# Nanobody substitutions against a DUF3024 domain-containing protein

The target is a DUF3024 domain-containing protein from an unclassified Actinomadura, and the binder is a nanobody. Residues are numbered sequentially along each chain as shown.

Target sequence: MTCGVWTRRTVVGATAVRLRVRTRLGRAVAMRNLRLLEVALIRKGWRCLWFHTPQPRLWVYAGSGAREVGTLVTVRAVRGGWCYYRSSAGLRRPVASCGDVGVAAELLDAHLKARLFPGTFPG

Starting nanobody sequence: QVQLVESGGGLVQAGGSLRLSCAASRSSIIFDIMGWYRQAPGKQRELVADISDEGDTYYADSVKGRFTIARDNAKNTAYLQMNSLKPEDTAVYYCNALRDGDFAYALWGQGTQVTVSS

Backbone model:
Amino acid sequence: MTCGVWTRRTVVGATAVRLRVRTRLGRAVAMRNLRLLEVALIRKGWRCLWFHTPQPRLWVYAGSGAREVGTLVTVRAVRGGWCYYRSSAGLRRPVASCGDVGVAAELLDAHLKARLFPGTFPG
Amino acid sequence: QVQLVESGGGLVQAGGSLRLSCAASRSSIIFDIMGWYRQAPGKQRELVADISDEGDTYYADSVKGRFTIARDNAKNTAYLQMNSLKPEDTAVYYCNALRDGDFAYALWGQGTQVTVSS
Repeated sequence: MTCGVWTRRTVVGATAVRLRVRTRLGRAVAMRNLRLLEVALIRKGWRCLWFHTPQPRLWVYAGSGAREVGTLVTVRAVRGGWCYYRSSAGLRRPVASCGDVGVAAELLDAHLKARLFPGTFPG
Repeated sequence: QVQLVESGGGLVQAGGSLRLSCAASRSSIIFDIMGWYRQAPGKQRELVADISDEGDTYYADSVKGRFTIARDNAKNTAYLQMNSLKPEDTAVYYCNALRDGDFAYALWGQGTQVTVSS
């Protein structure tokens, strides 16, 4: 079962509340899994910056200067574990299970290349 | 184009206080996160504090209890009150602001020097 199967269904009611509470209480889990992802993304040539409020977030970007573009990655509780999510249009999009950090890094790498360097990489 | 304008840095004696400000010029955008990073000579840039648009805060262990971050969303400004300053707080302090969304971006200020003399 992939992380995406859970996020394609609307989770409502007591289960949704329980998962939101578990995410808020899971700062240490989020930190650990984001550190593993950071290492993988740096090896792929990305830069990373941490933001910690309201929850740990990993800013993944390329280049330098006064303005940087990239994506935010978070960790959230789902039924059966924890998943990496990225920001998209005010929504959170599932990437991969935290147990699959290499898959998460590959998918984020492909997403970022398509967004930041259109026409340079297969998209 | 939105720019972050930092002010309030300078020279201060140990035990003193400074208040840094960071204003987002010509913008009604409310940034999702604003924060302060610092970099001393020969060291990596490190997070000092950040604050969400809803007022959640985080502080590095080295500044907890001495520094306070705040923001005024109406003025699009973040503040860092630095009390009980120590020589090890000497660094260039950078403001950062992040706007989340489909094409998320972050802005950096030019930096302001804080020097704490013993």

Every structure and every binding outcome below comes from computational prediction; none has been measured in an assay.

1. The first mutant carries F103E in CDR3 of the nanobody. In the starting design, F103 packs against the target's R115, a residue that also forms a salt bridge with the binder's D102. F103E is predicted to be beneficial, and the mutant becomes the current lead. E103 makes only marginal contact with R115 in the model, so no strong new bond accounts for the gain. A likely reason is charge: an acidic residue suits the neighborhood of an arginine.

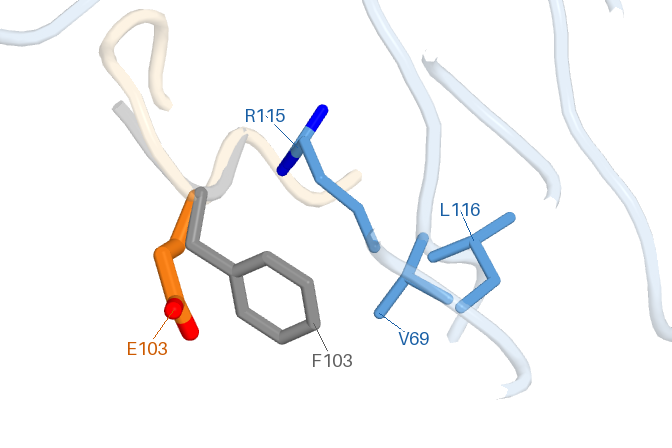
Close-up of F103E, with the old side chain in gray, the new one in orange and the target's V69, R115 and L116 in blue. Each close-up shows one of several predicted models, with close polar atoms joined by dashes; some don't hold up in repeat predictions, and the text doesn't count them.

2. The next mutant has Y58D in CDR2. Y58 lies against the target's H52, close to where the binder's D50, S52 and D56 meet H52 and T53. Predicted binding is much weaker, and the current lead stays. D58 still touches H52, and D56 gains a backbone hydrogen bond to T53, but D50 and S52 both lose hydrogen bonds to T53, and D56 no longer packs there. The new negative charge, added to a patch that already holds two aspartates, is a plausible cause.

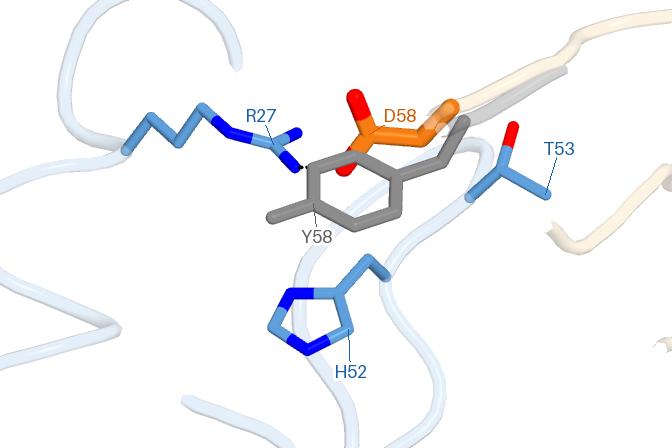
Close-up of Y58D near the target's R27, H52 and T53.

3. D50H changes another CDR2 residue. The side chain of D50 hydrogen-bonds to the backbone of the target's H52 and to T53, and packs on both residues. The substitution is predicted to be deleterious, so the lead is unchanged. H50 turns to pack on the target's F51 instead, while S52 loses its backbone hydrogen bond to T53 and D56 its packing on T53 and P54. The loss probably reflects the missing acid, whose hydrogen bonds histidine does not replace in the model.

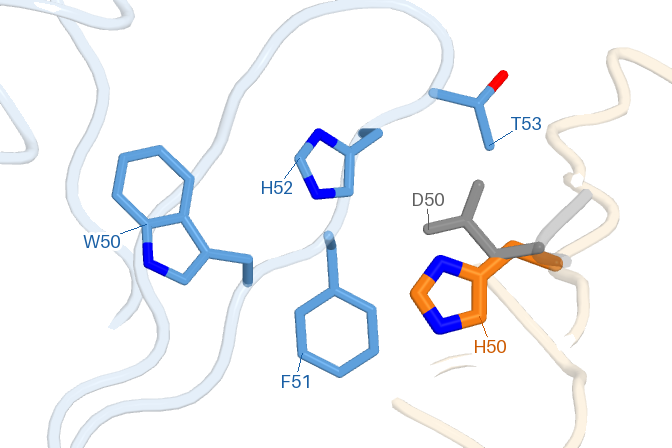
Close-up of D50H, with the target's W50, F51, H52 and T53.

4. Y105S shortens a CDR3 side chain. Y105 lays its ring against the target's R67. This mutant is predicted to bind far more weakly and is not carried forward. S105 comes only marginally near W59 and E68 of the target, and the binder's W108 loses its packing on E68. Serine is probably too small to cover R67 as tyrosine does.

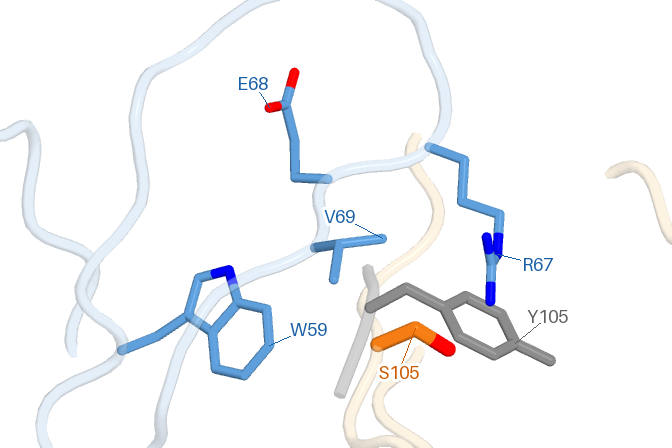
Close-up of Y105S beside the target's W59, R67, E68 and V69.

5. D102L replaces an acid in CDR3 with a hydrophobic residue. In the current lead, D102 hydrogen-bonds to the target's S88, packs on S88 and A89, and makes a backbone hydrogen bond to R115. The substitution is predicted to be essentially neutral, and the lead is kept. L102 packs on A89 alone, and the binder's A104 loses its backbone pairing with the target's G70. Given how much contact disappears, the polar interactions of D102 may contribute little to predicted binding.

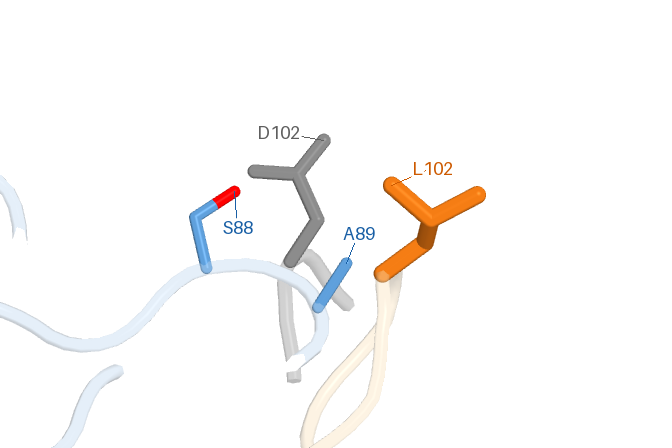
Close-up of D102L, with S88 and A89 of the target.

6. A106P falls in the stretch of CDR3 that runs alongside a target strand. A106 packs on the target's W59 and pairs backbone to backbone with E68. The mutant is predicted to bind more weakly, leaving the lead in place. P106 reaches both F51 and W59, and I33 and Y105 each gain a contact, on T53 and W59 respectively. However, the pairing with E68 is gone, N96 leaves F51, and L98 and A104 leave W59. Proline has no backbone N–H to offer, which likely explains the lost pairing and perhaps the weaker prediction.

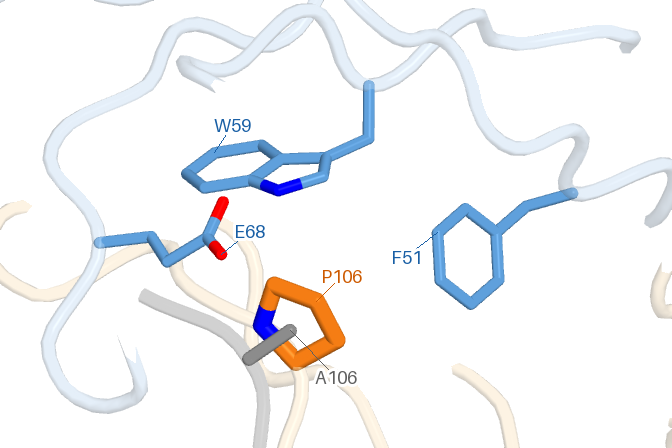
Close-up of A106P, with F51, W59 and E68 of the target.

7. G101E adds a charged side chain at a CDR3 glycine. G101 is only marginally in contact with the target's S87, A89 and G90. The substitution is predicted to destabilize the complex, and the lead does not change. E101 has just a slight contact with A89. The contacts hardly explain the result, though a larger residue that finds no partner may be a burden here.

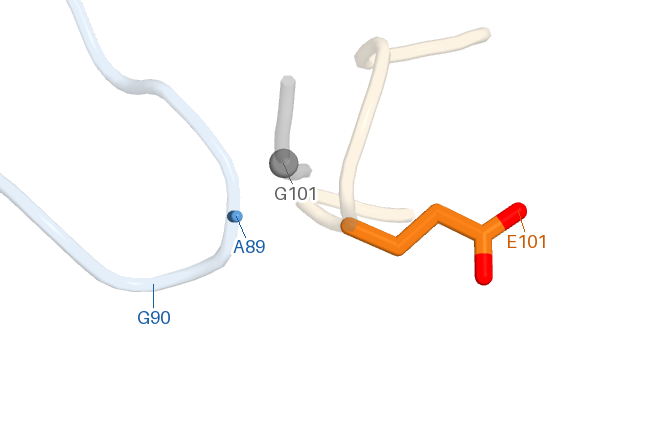
Close-up of G101E near the target's A89 and G90.

8. L107R acts at the end of CDR3, where L107 packs on the target's R67. Predicted binding is weaker, and the current lead remains. R107 comes only marginally near E68, while the neighboring W108 loses both its backbone pairing with the target's A66 and its packing on E68. The site may have little room for a side chain longer than leucine.

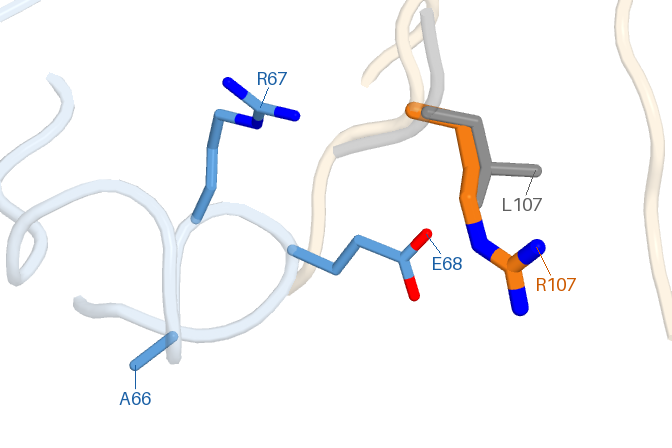
Close-up of L107R beside A66, R67 and E68 of the target.

9. G101Y returns to the glycine, this time with a large aromatic ring. The starting point is the same marginal contact with S87, A89 and G90. This mutant, too, is predicted to bind more weakly and is set aside. Y101 scarcely meets A89, and A104 loses its backbone pairing with G70. As with E101, the added bulk gains no real contact, which fits a preference for a small residue.

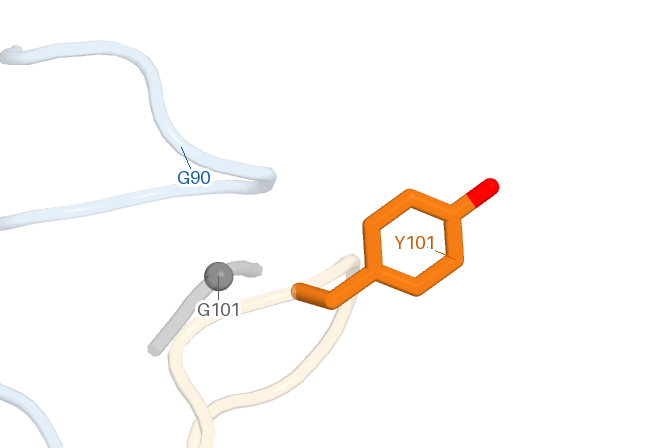
Close-up of G101Y near the target's G90.

10. A106D puts an acid where A106 packs on the target's W59 and pairs with the backbone of E68. It is predicted to be strongly deleterious, and the lead stands. The model does not settle on a trustworthy binding arrangement, so no new contacts can be described. A negative charge is probably a poor match for a site lined by an aromatic ring and the acidic E68.

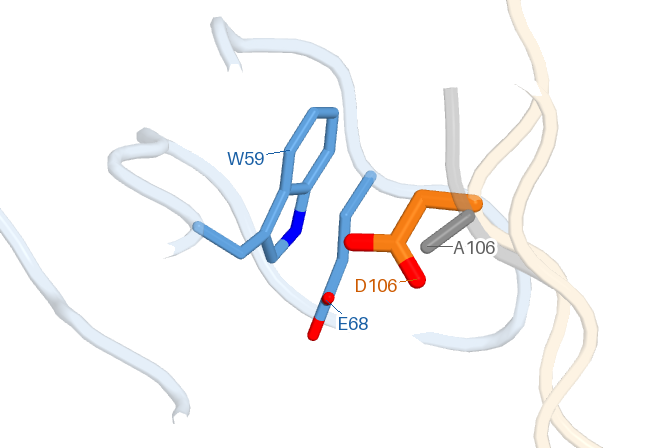
Close-up of A106D laid onto the pose of the earlier design, with the target's W59 and E68.

11. A104P changes a CDR3 residue that packs on the target's W59 and pairs backbone to backbone with G70. The substitution is predicted to stabilize the complex, and this mutant is the new current lead. P104 keeps the contact with W59 but gives up the pairing with G70, so that pairing does not seem essential. Proline's larger nonpolar surface against the tryptophan may be what helps.

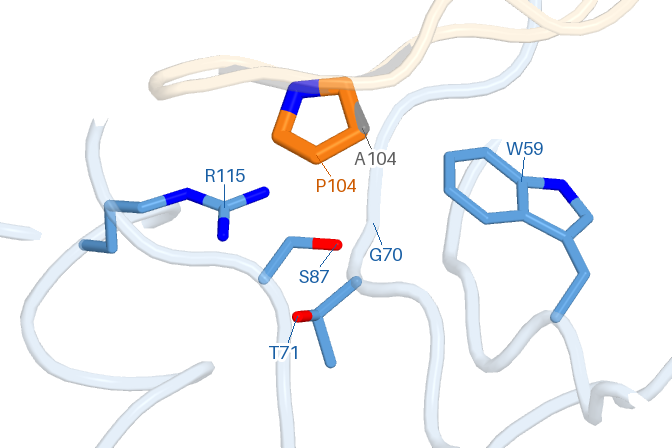
Close-up of A104P, with W59, G70, T71, S87 and R115 of the target.

12. Y58R places a positive charge at the CDR2 position that packs on the target's H52. The mutant is predicted to bind much more weakly, so the lead is retained. R58 actually touches more of the target, packing on both H52 and T53, although D56 loses its contact with T53. Since D58 also does badly, a charge of either sign seems unwelcome here.

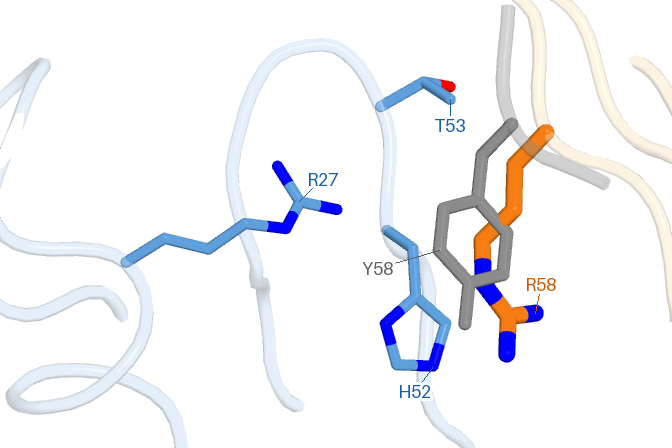
Close-up of Y58R near the target's R27, H52 and T53.

13. L107Y swaps the leucine that packs on the target's R67 for a bulkier aromatic residue. It is predicted to be strongly deleterious, and the lead holds. Y107 still packs on R67, and other contacts appear: D102 hydrogen-bonds to S88, E103 packs on R115, and P104 pairs with the backbone of G70. The contacts therefore do not explain the drop. Size is one possibility, as arginine is also larger than leucine.

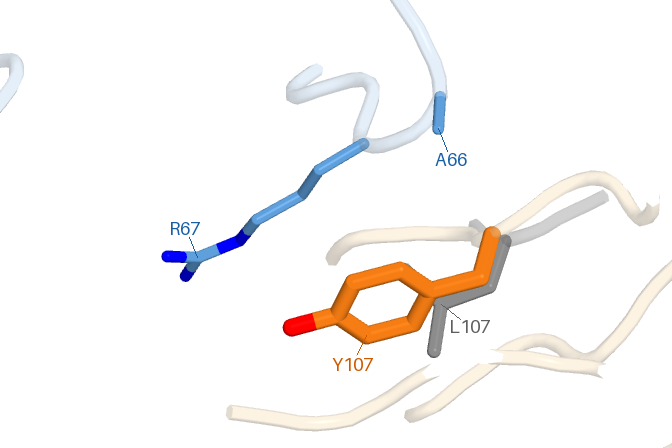
Close-up of L107Y beside A66 and R67 of the target.

14. D50K reverses the charge of the CDR2 aspartate that hydrogen-bonds to the target's H52 and T53. Predicted binding is far weaker, and the lead is unaltered. The nanobody settles in a different pose, in which K50 packs on L49 and W59 and forms a salt bridge with E68. That new bond evidently does not compensate. Like histidine, lysine cannot supply the acid's hydrogen bonds to H52 and T53.

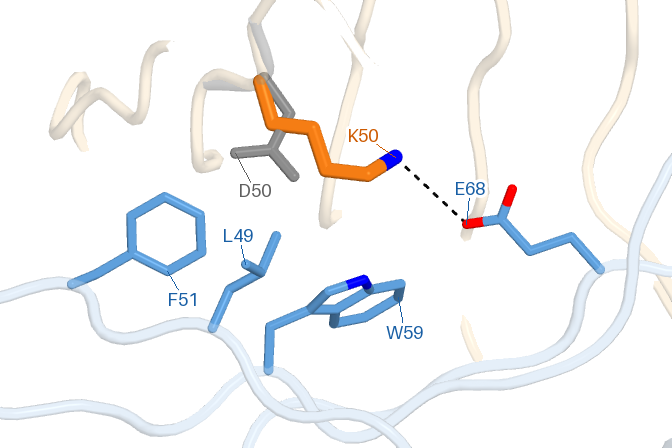
Close-up of D50K, with the old binder laid onto the new pose and the target's L49, F51, W59 and E68.

15. A106L enlarges the CDR3 alanine that packs on W59 and pairs with the backbone of E68. The mutant is predicted to bind more tightly and becomes the current lead. L106 packs on F51, W59 and E68 and keeps the backbone pairing. Nearby, D50 trades its packing on T53 for F51 and gains a hydrogen bond to the backbone of T53, while P104 now also packs on S87. The likely reason is greater hydrophobic contact with the two aromatic residues.

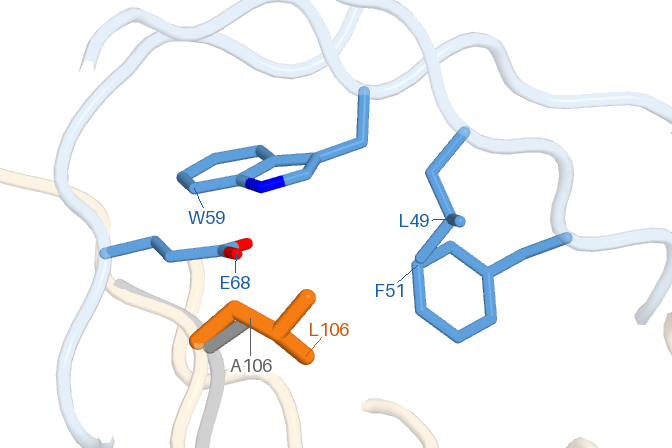
Close-up of A106L, with L49, F51, W59 and E68 of the target.

16. Y58N puts a smaller, uncharged polar residue against the target's H52. The substitution is predicted to be about neutral, and the lead is kept. N58 still packs on H52, but D50 loses its packing on F51 and H52 and its hydrogen bond to the backbone of T53. Asparagine is close to aspartate in size yet carries no charge, which supports charge, rather than loss of the ring, as the problem at this position.

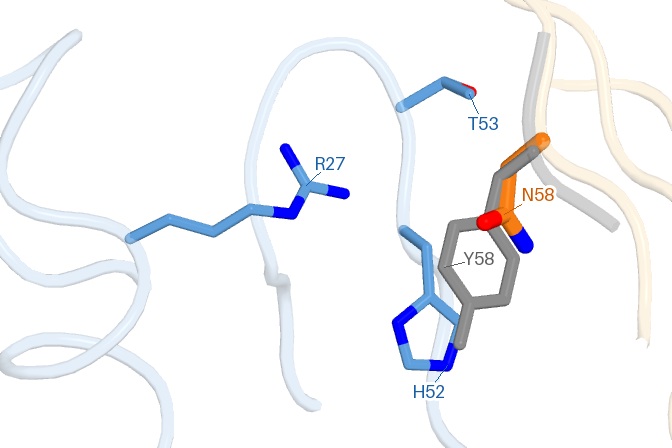
Close-up of Y58N near the target's R27, H52 and T53.

The best design overall carries F103E, A104P and A106L, and is predicted to bind far more tightly than the starting nanobody.

Final nanobody sequence: QVQLVESGGGLVQAGGSLRLSCAASRSSIIFDIMGWYRQAPGKQRELVADISDEGDTYYADSVKGRFTIARDNAKNTAYLQMNSLKPEDTAVYYCNALRDGDEPYLLWGQGTQVTVSS

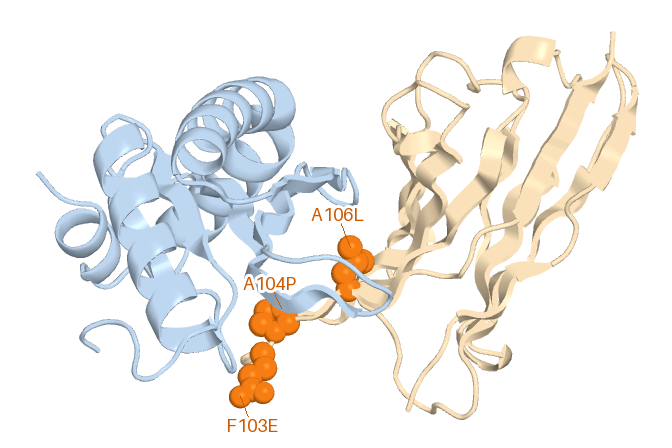
The whole final complex, with the target in pale blue, the binder in pale orange and the side chains that differ from the start shown as orange spheres.

The predictions favor a binder that meets this target in two ways. Against H52 and T53, position 50 needs an aspartate, since both basic replacements do worse, and position 58 should stay uncharged: tyrosine and asparagine serve about equally well. Against F51 and W59, CDR3 should present nonpolar side chains. Leucine suits position 106, where the backbone pairing with E68 is also worth keeping and an acid should be avoided; proline suits position 104.

Around R67, the predictions favor tyrosine at 105 over serine, and leucine at 107 over arginine or tyrosine. Glycine is the best choice tried at 101, and glutamate is preferred to phenylalanine at 103, near R115. Position 102 appears tolerant, as aspartate and leucine come out alike. W108, which contacts L49, A66 and E68, and D100, which forms a salt bridge with R92 in the final model, look important but were never varied, so their value remains an inference from the contacts alone.